# Side-chain replacements in an antibody against a helix-turn-helix regulator

The starting design is an antibody Fv that sits against helices and adjoining loops of its target, a helix-turn-helix transcriptional regulator from Lactobacillales. All structures and binding changes here are computed predictions that no measurement has confirmed.

Target sequence: MYKYLTEVNFEKNSLEYKNILVKLGKNIKHHRIEQDYSLTDVSVMTDISTSYLSKLENGKAPKPSVYTFLKICIAIKMEPRLLFNKVNLFLL

Starting design: VH: QVQLQQSGTELVMPGASVKMSCKASGYNIIYDLMHWVKQRPGQGLEWIGSIFGFLGTTSHNEKFKGKATLTVDESSSTAYMQLSSLTSEDSAVYFCSRAAGGGRIAGYWGQGTSVTVSS VL: DIVLTQSPAILSVSPGERVSFSCRASQNIGKDLHWYQQRTNESPRLIIKYVSQLLSGIPSRFSGSGSGTDFTLSINSVESEDIADYYCQQTRTRPLTFGGGTKLELK

In silico complex, binder last:
């Protein structure tokens, strides 16, 4: 069964939104570790604090911007599409 | 193959500035951190700082903030370090190094640039 | 800053002997410890990363061990081409720091 975005409450506090952020964060963390980057390495390259990076990887950063994600992808050499790996907005 | 070709020996006066270059070939200079390292005779190696060319972001050892300025020119595939307000303590060999293993390790090294500050 | 103390300052050995280089960190750095070789009038060369991972092209007579604060580089049977200065480096925290070095010489 699929849920359409216009029919789902996609508020920043919703369980659906939080679950998506957790998956995005896991994908970043997985790729960062595979490429042998520390949080400090990414922080130095992107000017994003290690505290914020840690929150982002754990799905705890509220409303992270596309620009933030792209800077991280560039730094850890991650194709942007991999950010959404295993992210399915439809439950089937 | 990766190569880092550094500029030649500098003989400079106290109080002056010097700008040295590190030309990269065999890879795209802006996608990896470039480290700069100081070596004085009879002393070990000191990390000066690093630059990520794609975003222009830098990180410095606090000892070298205000002393060393790091830049990268993508079109010439060249990294630069400028040392300001030179003293005899700045007389050393300076290396550029392409980062390896996620950006913290000094992988491939240039041949070094010798700087002598006359007294 | 994390201080790396290398000992001894000079190692004098005969060809074919086993030699060990010591690197001690001022705080726990896990396995974020790497080794460099610098021959006279050359730039440093990375030979071992993360304590024990030999770089491609480095002879198998080189090995590394340790964790936390105590680390060792060993050469099983020293050859003349191994005469150099050896430095450890930590990458656990910034600033990235190196040890003071150990000179290997033939005697």
């Amino acid at each position: 069964m699929y849920k359409y975005l216009t029919e789902v409450n996609f508020e920043k506090n919703s369980l659906e939104y939080k679950n998506i952020l957790v998956k995005l964060g896991k994908n970043i963390k997985h790729h960062r570790i595979e490429q042998d980057y520390s949080l400090t390495d990414v922080s130095v390259m992107t000017d994003i604090s290690t505290s914020y990076l840690s929150k982002l990887e754990n799905g705890k950063a509220p409303k992270p911007s596309v620009y933030t994600f792209l800077k991280i992808c560039i730094a850890i050499k991650m194709e942007p599409r991999l950010l959404f790996n295993k992210v399915n907005l439809f439950l089937l | 193959q990766v190569q880092l070709q550094q500029s030649g020996t500098e003989l400079v006066m106290p109080g002056a500035s010097v700008k040295m270059s590190c030309k990269a070939s065999g890879y795209n200079i802006i996608y990896d951190l470039m480290h700069w390292v100081k070596q004085r005779p009879g002393q070990g190696l000191e990390w000066i700082g690093s630059i990520f060319g794609f975003l222009g972001t830098t990180s410095h050892n606090e000892k070298f903030k205000g002393k060393a300025t790091l830049t990268v020119d993508e079109s010439s595939s060249t990294a630069y370090m400028q040392l300001s307000s030179l003293t005899s303590e700045d007389s050393a060999v300076y290396f550029c190094s392409r980062a390896a293993g996620g950006g913290r390790i000094a992988g491939y090294w240039g041949q070094g640039t010798s700087v002598t500050v006359s007294s | 800053d994390i201080v790396l103390t290398q000992s001894p300052a000079i190692l004098s050995v005969s060809p074919g002997e086993r030699v060990s280089f010591s690197c001690r960190a001022s705080q726990n750095i896990g396995k974020d410890l790497h080794w460099y070789q610098q021959r006279t009038n050359e730039s440093p060369r990375l030979i071992i990363k993360y304590v024990s991972q030999l770089l491609s092209g480095i002879p198998s007579r080189f090995s590394g061990s340790g964790s936390g604060t105590d680390f060792t580089l060993s050469i099983n049977s020293v050859e003349s081409e191994d005469i150099a200065d050896y430095y450890c480096q930590q990458t656990r925290t910034r600033p990235l720091t190196f040890g003071g070095g150990t000179k290997l010489e033939l005697k």

HC and LC mark the antibody's heavy and light chains. Numbering runs sequentially along each chain, without an antibody scheme.

CDR-H2 covers a largely nonpolar patch. HC Phe52 rests on target Met45, Ile74 and Ala75, HC Phe54 on target Ile74, and HC Leu55 on target Thr46 and Lys71. HC Thr57 hydrogen-bonds to the backbone of target Met45, a residue that HC Leu33 also touches. In CDR-H1, HC Tyr31 and HC Asp32 engage target Lys77. Elsewhere, HC Ser59 and LC Arg94 meet target Val44, HC Arg104 meets target Asp41, and LC Tyr50 meets target Asp36.

Each variant is compared with its parent, the best design so far.

## HC T57N and G101K

With HC T57N and G101K, the modelled interaction is essentially unchanged. HC Asn57, small and polar like threonine, keeps the packing and backbone hydrogen bond at target Met45. In CDR-H3, HC Lys101 lies against target Gln35 and Asp36, where glycine only grazes the latter. The added contact brings no net gain, and the parent stays.

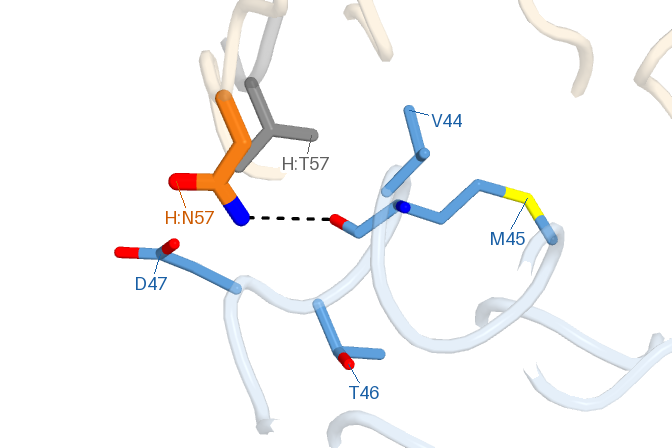
HC T57N near target Val44, Met45, Thr46 and Asp47, with the old side chain gray, the new one orange and the target blue. Throughout, dashed lines are the polar contacts of just the one model drawn; only those that persist from model to model count as bonds in the text.

## HC F52H

HC F52H scores level with the parent and is not kept. The smaller, more polar ring holds target Met45 but leaves Ile74 and Ala75. HC Leu55 picks up these residues, which may compensate, although it leaves target Lys71 and HC Tyr31 loses its hydrogen bond to target Lys77.

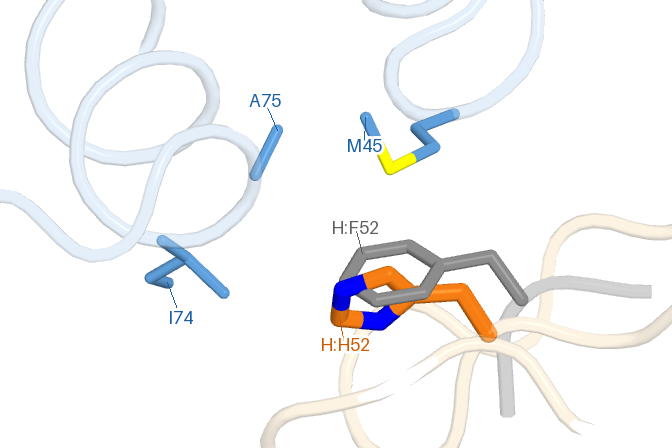
HC F52H beside target Met45, Ile74 and Ala75.

## HC S59M and G101N

The pairing of HC S59M and G101N is disfavored by the calculation. HC Met59 still touches target Val44, but LC Arg94 no longer does, perhaps crowded out by the longer side chain. HC Asn101 only brushes target Gln35 and Asp36. The separate effects are unresolved, and the parent stays.

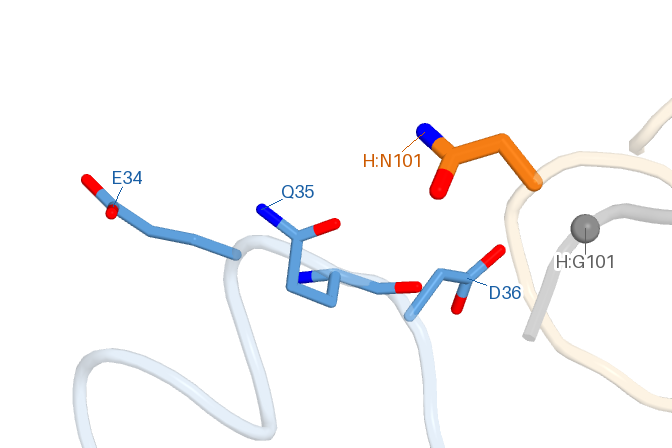
HC G101N near target Glu34, Gln35 and Asp36.

## HC L55D and R104Y

The predicted effect of HC L55D with R104Y is strongly negative. The variant has no reliable placement, so only the old contacts offer clues. Aspartate puts a charge where leucine packs against target Thr46 and Lys71, while tyrosine removes a CDR-H3 positive charge beside target Asp41. Either could be costly, and neither is kept.

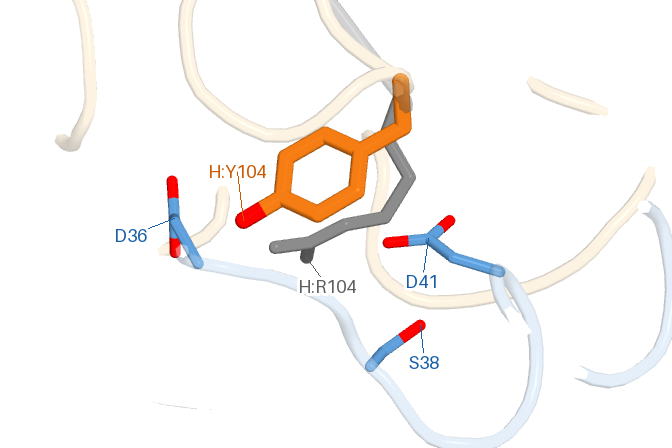
HC R104Y laid onto the parent's pose, with target Asp36, Ser38 and Asp41.

## HC L55V and S59F

Together, HC L55V and S59F score far below the parent and are dropped. The binding position becomes uncertain. Valine shortens the side chain facing target Thr46 and Lys71, while phenylalanine may be too bulky for serine's place beside target Val44.

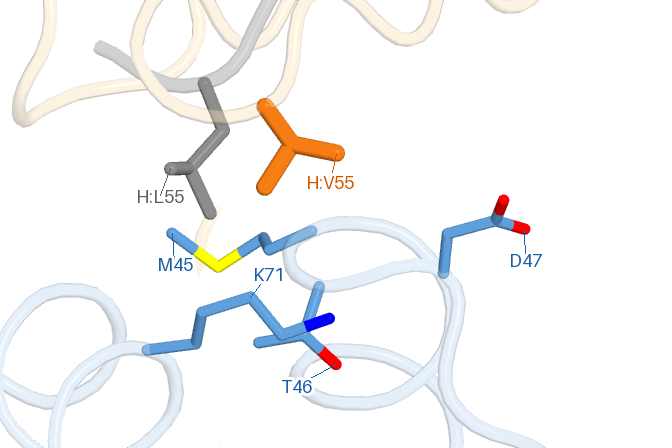
HC L55V with target Met45, Thr46, Asp47 and Lys71.

## HC L55V

Alone, HC L55V is computed to be neutral, so the parent stays. Valine keeps the packing against target Thr46 and Lys71. The antibody shifts, bringing HC Tyr31 onto target Ile74 and HC Phe54 onto target Lys71. Since valine is tolerated, the previous loss probably comes from HC S59F or the combination.

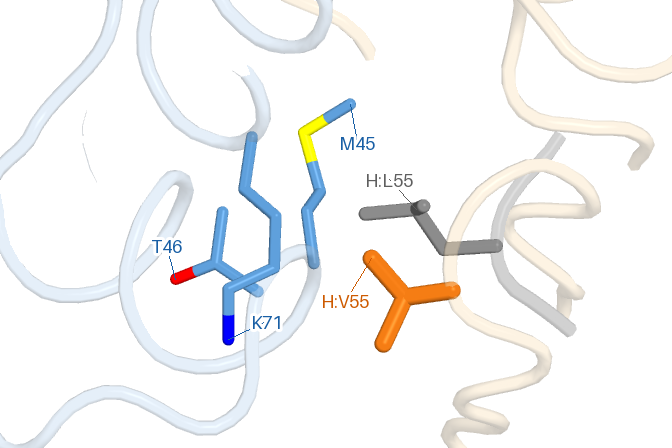
HC L55V beside target Met45, Thr46 and Lys71.

## HC A99G and A100Y

With HC A99G and A100Y, the modelled interaction gets stronger, and this variant becomes the parent. Neither CDR-H3 position steadily touches the target, before or after. Their neighbors gain hydrogen bonds, however: the HC Gly101 backbone to target Tyr37, and HC Arg104 to target Ser38. A flexible glycine beside a bulky tyrosine plausibly reshapes the loop, though neither can be credited alone.

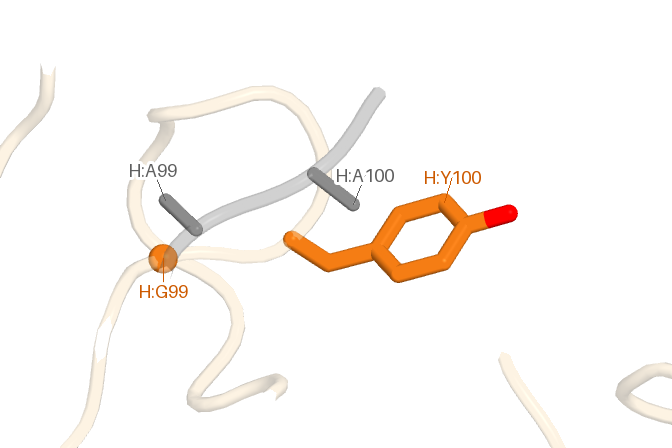
HC A99G and A100Y, with no target residue close enough to draw.

## HC D32F and F52W

Combining HC D32F and F52W is computed to be highly unfavorable, and the parent stays. No dependable pose emerges. Phenylalanine cannot make the salt bridge from HC Asp32 to target Lys77, and tryptophan may overfill the space against target Met45, Ile74 and Ala75.

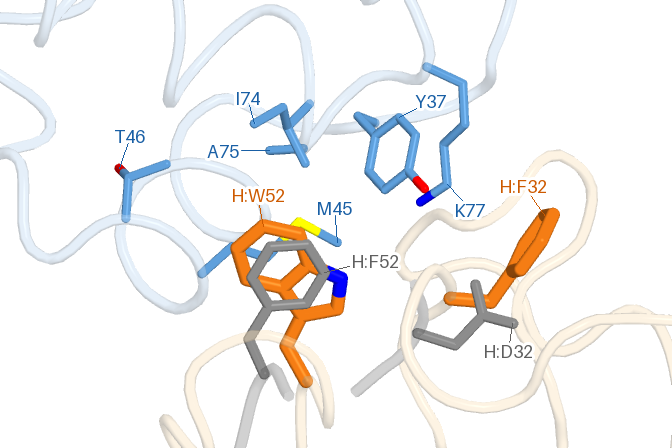
HC D32F and F52W with target Tyr37, Met45, Ile74, Ala75 and Lys77.

## HC L33P and L55M

The modelled interaction gets weaker with HC L33P and L55M, so both are dropped. Methionine preserves the parent's contacts with target Thr46, Lys71 and Ile74. Proline in CDR-H1 keeps target Met45 but loses Val44, and the CDR-H3 hydrogen bonds to target Tyr37 and Ser38 disappear. Its constrained backbone may disturb the neighboring loop, although this pair cannot establish that.

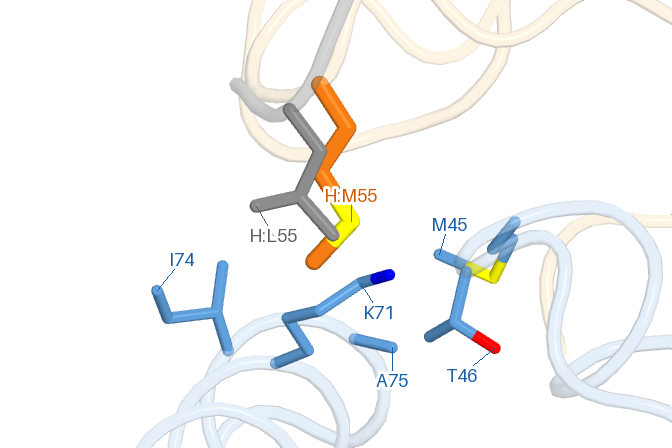
HC L55M among target Met45, Thr46, Lys71, Ile74 and Ala75.

## HC D32E and F52Q

HC D32E with F52Q is strongly disfavored by the calculation and is not kept. The antibody cannot be placed with confidence. Glutamate preserves the charge facing target Lys77 but lengthens its reach, while glutamine gives up a ring that probably suits the nonpolar surface around target Met45.

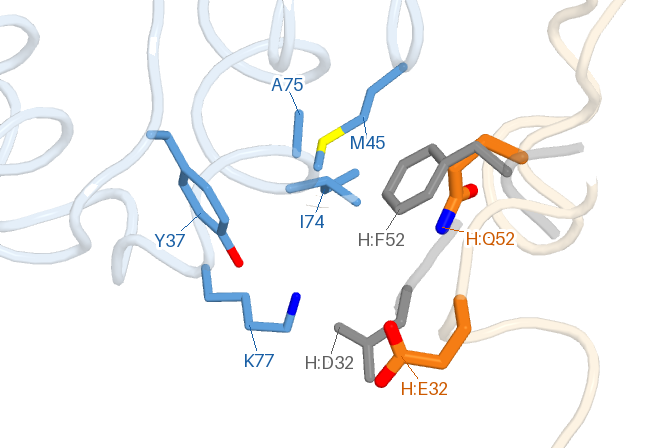
HC D32E and F52Q near target Tyr37, Met45, Ile74, Ala75 and Lys77.

## HC D32N and T57E

For HC D32N plus T57E, the predicted effect is again sharply negative, and the parent stays. Without a trustworthy pose, explanations are tentative. Asparagine removes the charge paired with target Lys77. Glutamate brings a long, charged side chain to where threonine fits against target Met45 and Thr46, and it cannot donate a hydrogen bond to a backbone carbonyl.

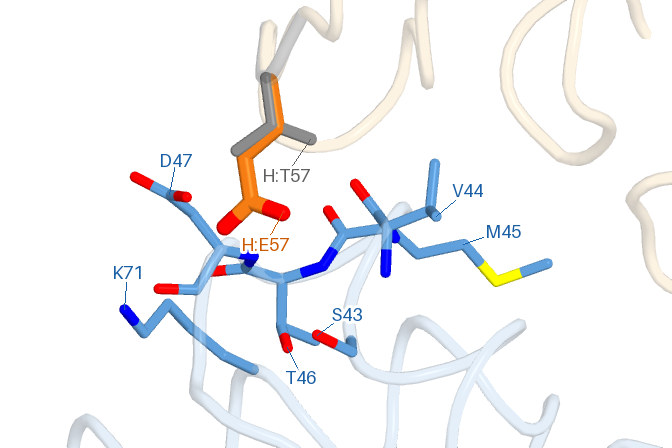
HC T57E laid onto the parent's pose, near target Val44, Met45, Thr46 and Asp47.

## HC G102D

HC G102D scores far below the parent and is discarded. This CDR-H3 glycine lightly touches target Tyr37 and Met45, whereas aspartate grazes target Gln35 and Asp36. HC Asp32 loses its salt bridge, and HC Arg104 loses hydrogen bonds to target Ser38 and Asp41. The loop may need glycine's small size or flexibility, or the acidic surface may repel the new charge.

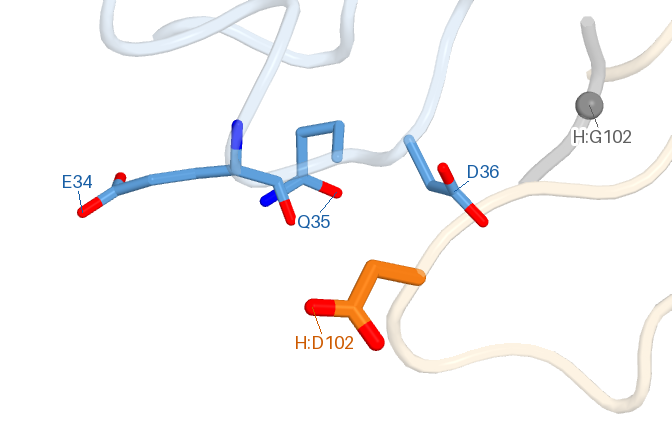
HC G102D with the parent laid onto the new pose, near target Glu34, Gln35 and Asp36.

## HC D32W

HC D32W is computed to be unfavorable, leaving the parent in place. Tryptophan lies against target Lys77 instead of forming a salt bridge, and the HC Gly101 hydrogen bond to target Tyr37 vanishes. The added packing apparently does not repay the lost polar contacts.

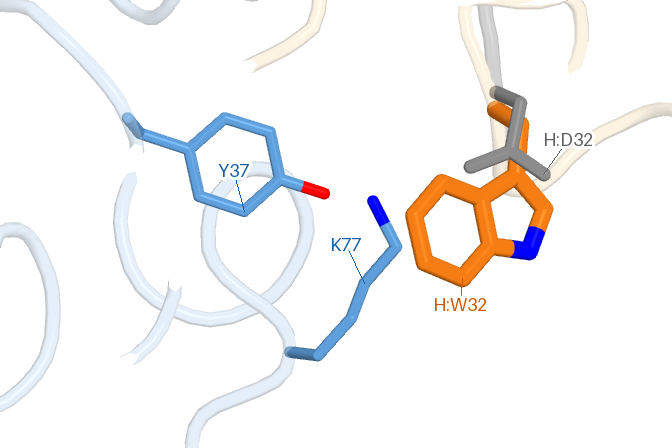
HC D32W beside target Tyr37 and Lys77.

## HC G101N

On its own, HC G101N is favored by the calculation and joins the parent. Its backbone hydrogen bond to target Tyr37 persists, so its own contacts do not explain the gain. Elsewhere, HC Ser59 packs against target Val44 and bonds to its backbone, and LC Arg94 bonds to the backbone of target Ser43. The HC Asp32 salt bridge is lost, suggesting that it is dispensable here. The result also casts suspicion on HC S59M in the earlier pairing, although the parent differs.

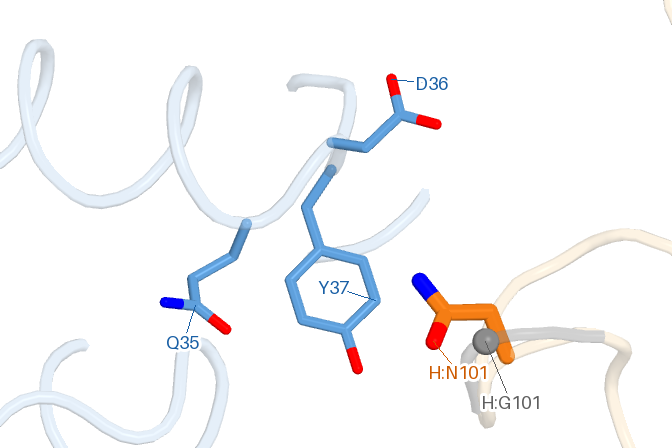
HC G101N with target Gln35, Asp36 and Tyr37.

## HC T57P and S59T

HC T57P and S59T make the modelled interaction much weaker and are not kept. Proline, lacking a hydrogen-bond donor, loses the bond to the target Met45 backbone and only skims Met45 and Thr46. HC Thr59 keeps serine's contacts with target Val44 but loses a hydrogen bond to target Asp47. Both losses may contribute.

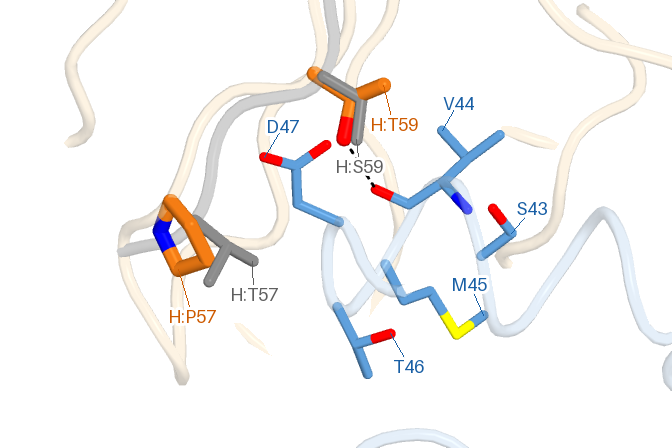
HC T57P and S59T along target Ser43 through Asp47.

## HC F54L and R104T

The variant with HC F54L and R104T scores above the parent and is kept. Leucine preserves the nonpolar contact with target Ile74. HC Thr104 gives up arginine's salt bridge to target Asp41 and hydrogen bond to Ser38. It retains packing against target Thr40 and Asp41 and the backbone bond to Asp41, while adding a side-chain hydrogen bond there and contact with target Val44.

New hydrogen bonds link HC Asn101 to the target Asp36 backbone and the LC Thr91 backbone to target Thr40, and HC Tyr31 settles against target Lys77. Meanwhile, HC Phe52 leaves target Ile74 and HC Ser59 leaves target Val44. Smaller side chains may let the antibody seat differently, but the credit belongs to the pair.

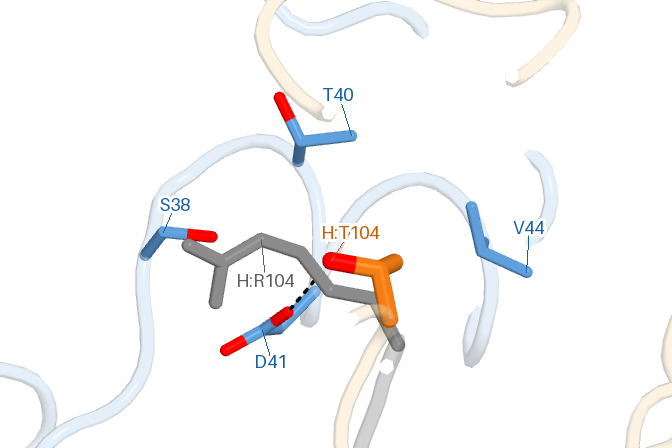
HC R104T beside target Ser38, Thr40, Asp41 and Val44.

## The final design and what the predictions favor

This last variant is the best overall, carrying HC F54L, A99G, A100Y, G101N and R104T. It scores far above the starting design, and its interface is predicted with confidence.

Final design: VH: QVQLQQSGTELVMPGASVKMSCKASGYNIIYDLMHWVKQRPGQGLEWIGSIFGLLGTTSHNEKFKGKATLTVDESSSTAYMQLSSLTSEDSAVYFCSRGYNGGTIAGYWGQGTSVTVSS VL: DIVLTQSPAILSVSPGERVSFSCRASQNIGKDLHWYQQRTNESPRLIIKYVSQLLSGIPSRFSGSGSGTDFTLSINSVESEDIADYYCQQTRTRPLTFGGGTKLELK

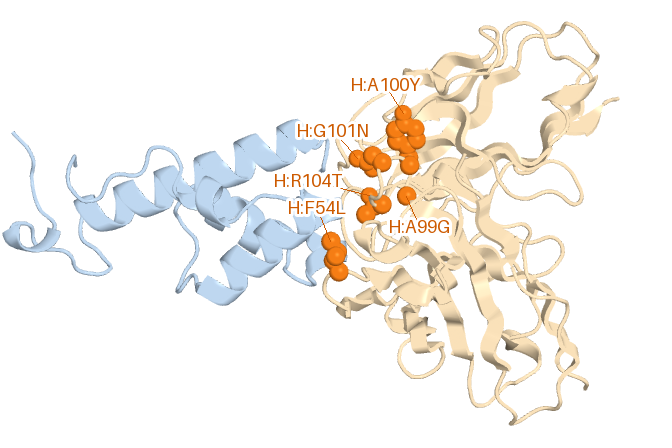
The final complex, with the target pale blue, the antibody pale orange and side chains that differ from the start as orange spheres.

The predictions favor moderately sized nonpolar side chains over target Val44, Met45, Ile74 and Ala75, supplied by HC Leu33, Phe52, Leu54 and Leu55. Histidine at HC 52 and valine at HC 55 are each tolerated. Beside this patch, HC 57 suits a small hydrogen-bonding residue, threonine or asparagine, while HC Tyr31 holds target Lys77.

Along the acidic stretch from target Asp36 to Asp41, the calculations favor neutral hydrogen-bonding residues, HC Asn101 and Thr104, in a loop containing HC Gly99, Tyr100 and Gly102. The LC Thr91 and Arg92 backbones bond to target Thr40, and LC Arg94 reaches target Ser43, Val44 and Asp47.

The clearest replacements to avoid are aspartate at HC 102 and tryptophan at HC 32, where no tested alternative to aspartate appears in a favored variant. Less certainly, because they occur only in pairs, the predictions disfavor proline at HC 33 or 57, acidic residues at HC 55 or 57, tryptophan or glutamine at HC 52, bulk at HC 59 and tyrosine at HC 104.